A binder for this site on the tail fiber protein faced a mixed chemical problem: an exposed strand offered backbone hydrogen bonds, while the neighbouring helices and loops interspersed nonpolar side chains with polar ones. The starting point was a minibinder of 63 residues. All structures and binding outcomes described here were predicted by computer, not measured.

Target sequence: MTIFIIDGTNPIMDAVGDQPTERSITLQNKGLSDITEPFTQVLVQAGQKVTFTLIGDEAHKQLLDNLDQINGLKGNVLQIVPTEAEEPTVPASGL

Starting binder: SKKHVVPPPPTEESAEKEVERLRKILEPKAGPNKYYEVRYNPYVDLNGDTWYPVIIEEIEEDN

Predicted structure:
Amino acid sequence: MTIFIIDGTNPIMDAVGDQPTERSITLQNKGLSDITEPFTQVLVQAGQKVTFTLIGDEAHKQLLDNLDQINGLKGNVLQIVPTEAEEPTVPASGL
Amino acid sequence: SKKHVVPPPPTEESAEKEVERLRKILEPKAGPNKYYEVRYNPYVDLNGDTWYPVIIEEIEEDN
Repeated sequence: MTIFIIDGTNPIMDAVGDQPTERSITLQNKGLSDITEPFTQVLVQAGQKVTFTLIGDEAHKQLLDNLDQINGLKGNVLQIVPTEAEEPTVPASGL
Repeated sequence: SKKHVVPPPPTEESAEKEVERLRKILEPKAGPNKYYEVRYNPYVDLNGDTWYPVIIEEIEEDN
């Protein structure tokens, strides 16, 4: 008997194990120059958004502190924005 | 590519071990068009504390 299982587990979370909160973080750079967040090494090009996964409350707190520091120096240009789900990319909406 | 930032181990030694552990687990799970790069990033915050965030990059190739 074949059991169909909806698999929400990805190989990364399997490798990390049962871990603290997984967050999808989207950074938007409203500035005129590219910004690399030094903790995560995520590059956000000027005017662009980047989405990545951040695991654990400690990493999240450090990211927020780094964003505050970057924005204090550069004029509030790098912000966390809502992560777009892939639902807007569903092509069937044209039916 | 997709990036995942794993909770930072508290020391450089533990970060090196975590990178090796993750490589051993993830390499067998790679597919013909997908593999994983694992590294850590020594980062010193403004308080002078050093962090070792572990970064996993999920790379898809067409070949």

The binder's first strand paired with the target backbone at T53 and I55. Its helix lay against target P11, I12 and A15, while binder Y43, W51 and P53 gathered around target F39. Each step was made on, and compared with, the best design so far, called the reference.

## Step 1: V5S, R21Y and P53L

Grafting V5S, R21Y and P53L onto the starting design greatly loosened its predicted grip. Binder V5 had rested against target T40 and L54, R21 had hydrogen-bonded to the backbone of target A15, and P53 had met target F39. Three regions changed together and no reliable pose emerged, so the loss could not be apportioned.

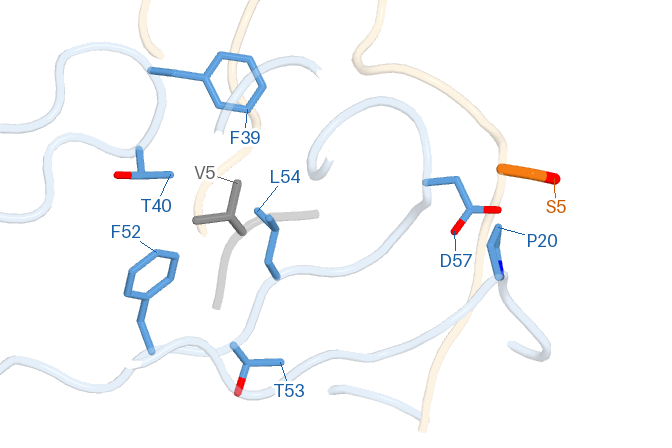
V5S overlaid on the earlier pose, with the old side chain gray, the new one orange, and target residues including T40, T53 and L54 blue. Each close-up shows one of several predicted models, with close polar atoms joined by dashes; only those that persist from model to model count as bonds in the text.

## Step 2: K3W, D45Y and L46Q

The variant carrying K3W, D45Y and L46Q had reduced predicted affinity. Binder K3 had hydrogen-bonded to the backbone of target T40 and Q41, D45 had grazed target Q62, and L46 had leaned on target Q69. The variant could not be placed with confidence, and no single substitution could be blamed.

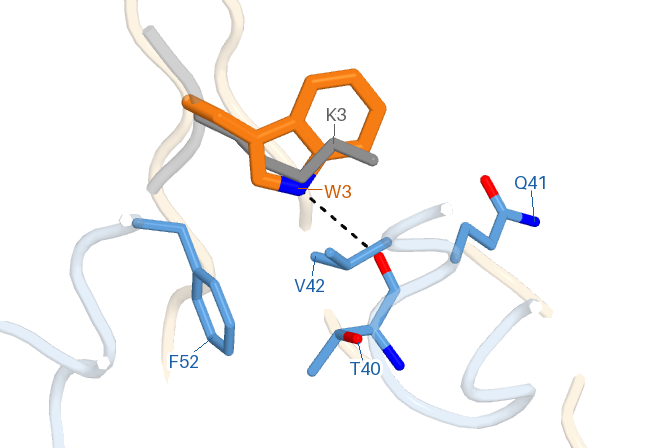
K3W beside target T40, Q41, V42 and F52.

## Step 3: H4R

As a result of H4R, computed affinity was lost. The binder's histidine had lain against target I12 and T53. A long, charged arginine may have fitted that spot less well than the compact ring, although its placement remained uncertain.

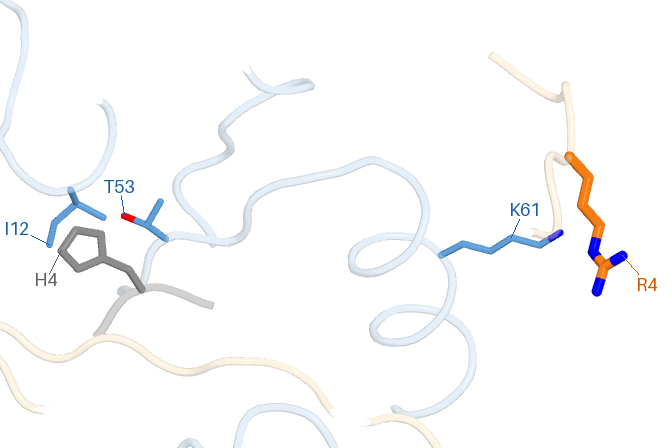
H4R overlaid on the earlier pose, near target I12, T53 and K61.

## Step 4: R39L, Y43T and D45Y

Introducing R39L, Y43T and D45Y weakened the modelled grip. Binder R39 and D45 had only brushed the target, whereas Y43 had covered target P38 and F39 and hydrogen-bonded to N66. Losing that ring was a plausible cause, but it was not tested alone and no dependable pose was obtained.

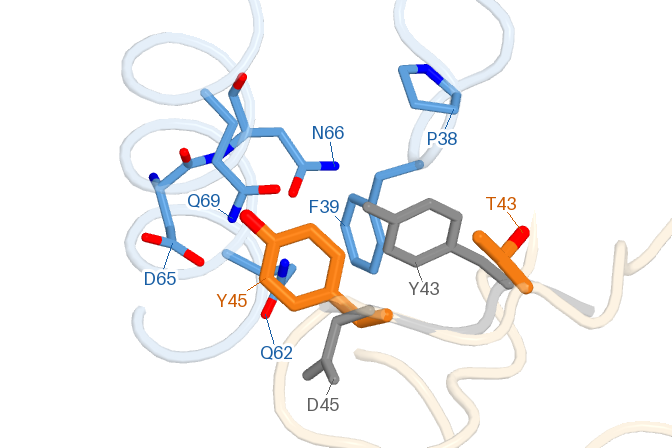
Y43T and D45Y overlaid on the earlier pose, near target P38, F39, Q62 and N66.

## Step 5: R21A

R21A was predicted to be an affinity-reducing substitution. Alanine cannot replace the hydrogen bond from the binder's arginine to the backbone of target A15. Although the variant's pose was unresolved, the result suggested that this bond helped to anchor the binder's helix.

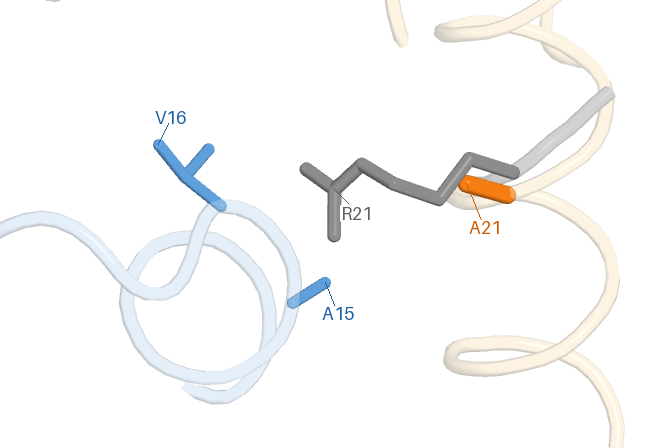
R21A beside target A15 and V16.

## Step 6: K2T

With K2T, predicted affinity was neither appreciably gained nor lost. Binder K2, in the terminal loop, had scarcely reached target T53, and threonine made no lasting contact. Binder K3 also lost touch with target V42, at no evident cost. The starting design remained the reference.

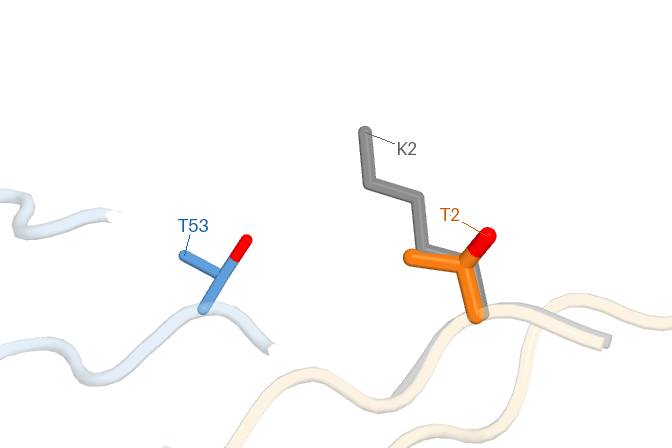
K2T near target T53.

## Step 7: K3Y

Grafting K3Y onto the reference improved its predicted grip. Tyrosine kept the backbone pairing with target T53, the hydrogen bond to the T40 backbone and the contact with V42, and it also reached target F52. Hydrogen bonds to the target backbone were lost at Q41 and, from binder N41, at F39. The new aromatic contact probably outweighed them, and K3Y was carried forward.

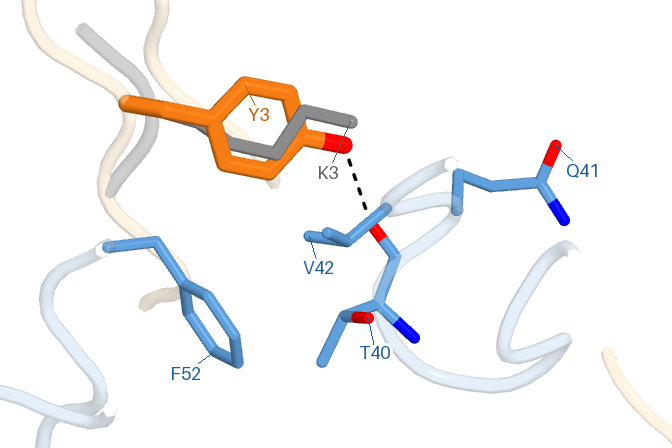
K3Y among target T40, Q41, V42 and F52.

## Step 8: V6E

The V6E variant showed a large fall in computed affinity. Binder V6, on the first strand, had made a nonpolar contact with target V16. No trustworthy pose was found for glutamate, but stripping water from a carboxylate to set it against hydrocarbon is costly, which could explain the fall.

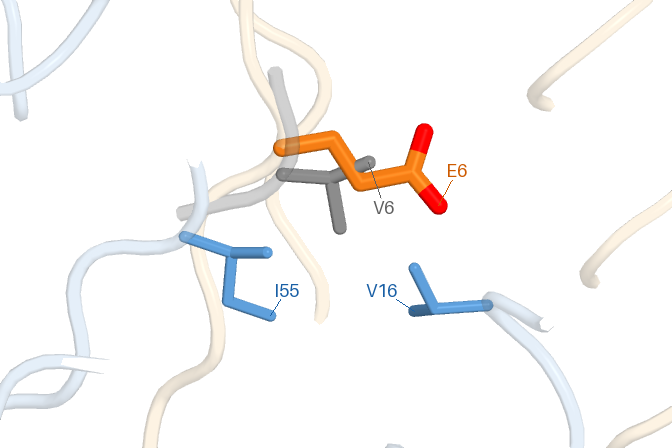
V6E overlaid on the earlier pose, near target V16 and I55.

## Step 9: H4R alongside Y3

As a result of H4R, now next to binder Y3, predicted affinity was again lost. Arginine formed a salt bridge with target E22 and still touched T53, but left I12. The pose shifted: binder Y3 and R21 lost hydrogen bonds to the backbone of target T40 and A15, and binder V6 parted from target V16. The salt bridge and new hydrogen bonds from binder R39 and N41 apparently did not repay these losses.

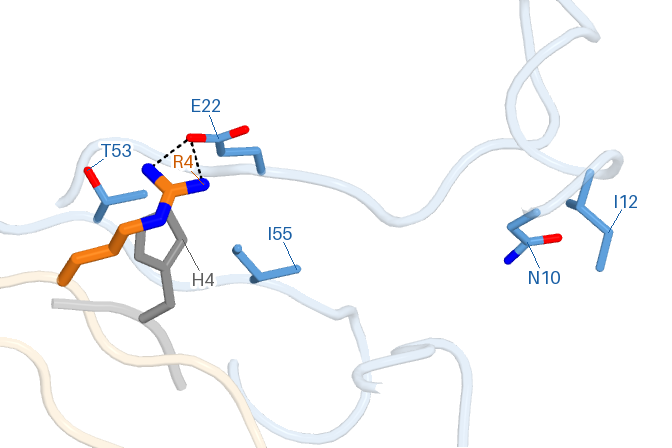
H4R with target I12, E22 and T53.

## Step 10: K2G

Placing K2G in the reference left its modelled grip essentially unchanged, and the substitution was not kept. Neither lysine nor glycine engaged the target steadily. Binder R39 and N41 gained hydrogen bonds to the target without evident benefit, suggesting that these bonds counted for little.

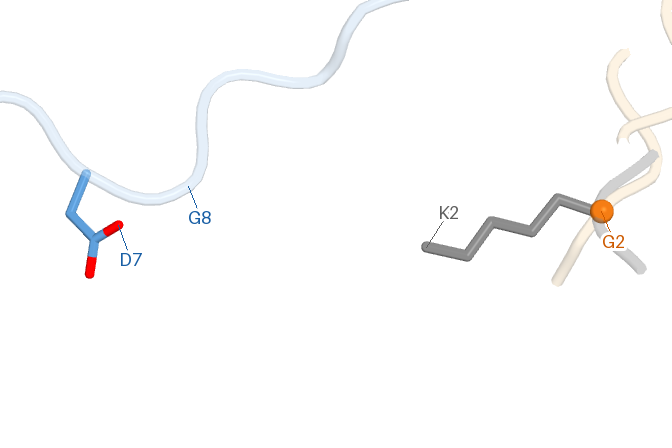
K2G with target D7 and G8.

## Step 11: W51L

For the modelled complex, W51L was an affinity-reducing change. On the binder's fourth strand, leucine touched the same target residues as tryptophan, F39 and Q62, but the pose shifted. The contacts alone did not explain the loss; the broad indole may have filled the space more completely.

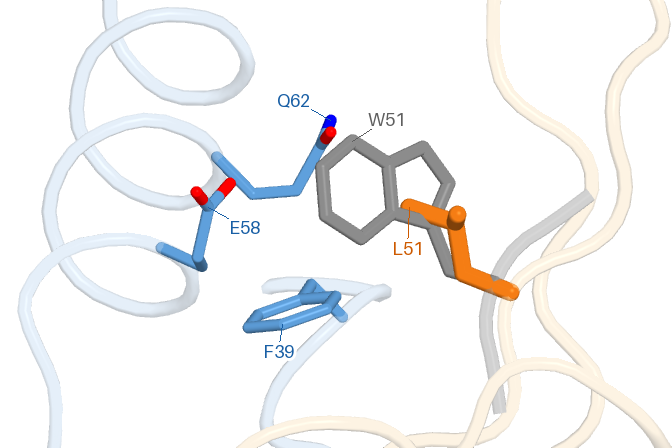
W51L beside target F39, E58 and Q62.

## Step 12: I25S

Following I25S, computed affinity stayed about level, and the reference stood. Serine on the binder's helix still touched target A15, so isoleucine's larger nonpolar surface appeared dispensable there.

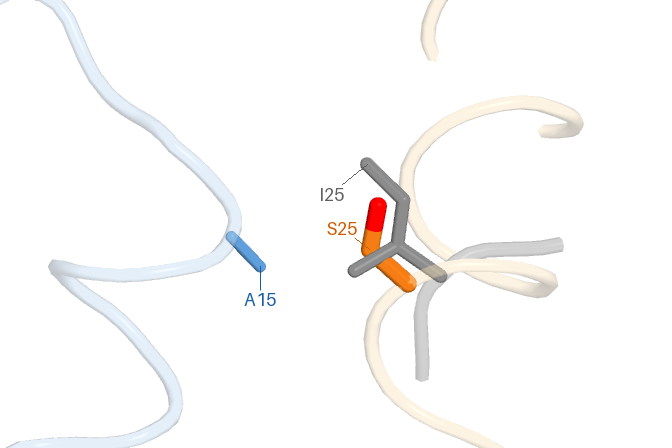
I25S beside target A15.

## Step 13: L46N

Grafting L46N onto the reference loosened its predicted grip. In this binder loop, leucine's packing against target Q69 gave way to a hydrogen bond with the same residue. Amides already bond well to water, so pairing two of them probably returned less than the packing had.

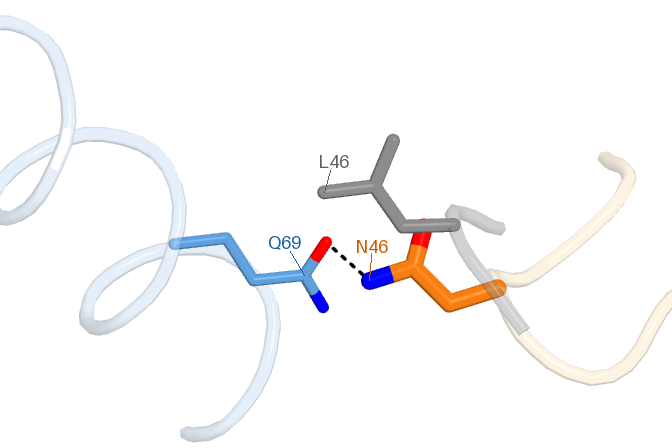
L46N beside target Q69.

## Step 14: Y43F

Y43F was predicted to enhance affinity, and it joined K3Y in the reference. Removing the hydroxyl on the binder's third strand ended the hydrogen bond to target N66, yet the ring still lay against P38, F39 and N66 and now met Q62. Binder W51 also reached target E58, and binder N41 regained its bond to the backbone of target F39. The plain ring may have seated better, or cost less to withdraw from water.

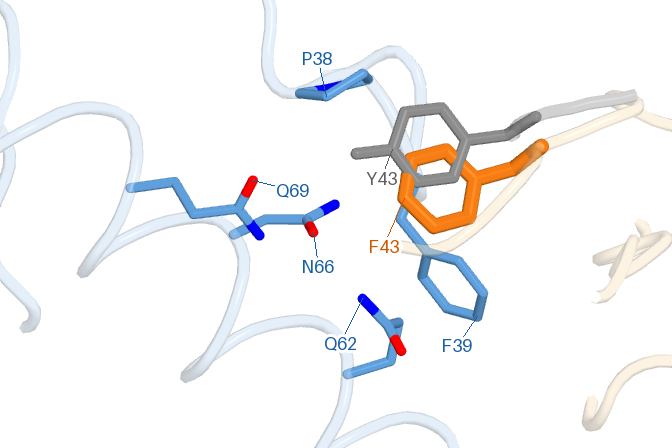
Y43F among target P38, F39, Q62 and N66.

## Step 15: R21A with Y3 and F43

When R21A was repeated on this reference, much of the predicted affinity was lost. The side chain that bonded to the backbone of target A15 was gone, and again no credible pose resulted. The gains elsewhere had evidently not made this arginine expendable.

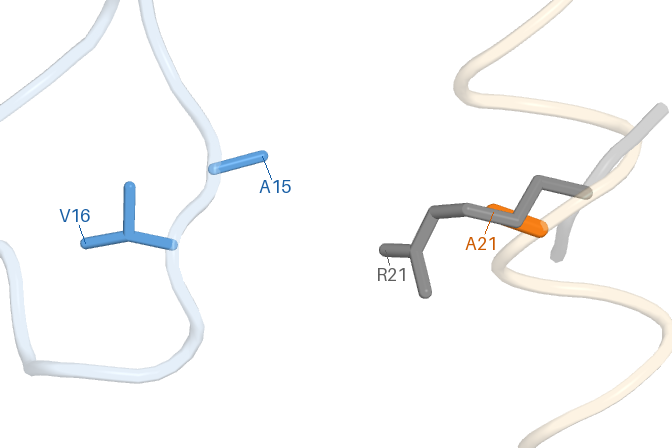
R21A near target A15 and V16.

## Step 16: H4R, P7K and P9M

Grafting H4R, P7K and P9M together tightened the predicted grip, and the variant became the reference. The binder's first strand slid by one residue. R4 took the former place of Y3, pairing with the backbone of target T53, hydrogen-bonding to the backbone of T40 and Q41, and lying against V42 and F52. Binder Y3 moved to target N10 and hydrogen-bonded to T53, while binder V5 reached target I12.

Binder K7 touched target I55 as proline had, and neither residue at position 9 made steady contact. Replacing the prolines may have freed the strand to give arginine a different site, but neither replacement was tested alone, so the gain belonged to the combination.

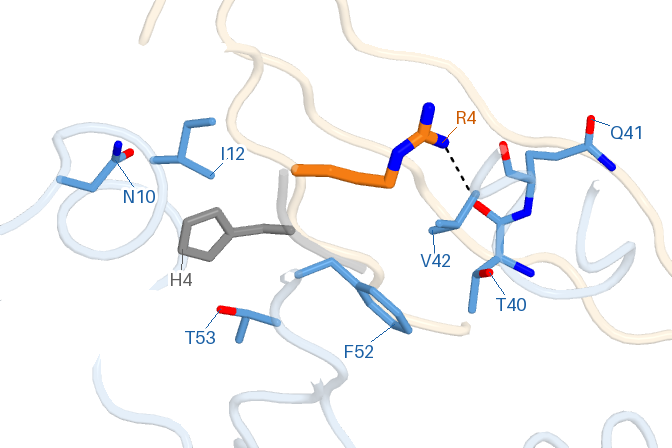
H4R with target T40, Q41, V42, F52 and T53.

## The resulting design and the demands of the site

The best design carried K3Y, H4R, P7K, P9M and Y43F, and was predicted to bind far better than the start.

Final binder: SKYRVVKPMPTEESAEKEVERLRKILEPKAGPNKYYEVRYNPFVDLNGDTWYPVIIEEIEEDN

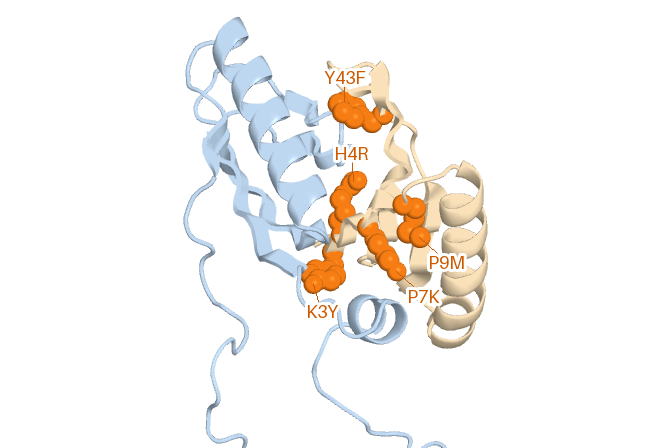
The whole final complex, with the target pale blue, the binder pale orange and the side chains that differ from the start as orange spheres.

The predictions favored a binder strand paired with target T53 and I55, bearing a large side chain that could both hydrogen-bond to the backbone of target T40 and cover V42 and F52. Binder Y3 served in one register and R4 in the other, where V6 inherited the pairing role of V5. They also favored arginine at binder position 21 for the backbone of target A15, the aromatic F43 and W51 around target F39, and leucine at position 46 against target Q69. Binder positions 2 and 25 tolerated the smaller residues tried.

They disfavored glutamate at binder position 6, shortening R21 or W51, and introducing R4 on its own. Polar bonds were no substitute for fit: at binder positions 43 and 46, nonpolar packing was predicted to serve better than a hydrogen bond, even against the target's amides.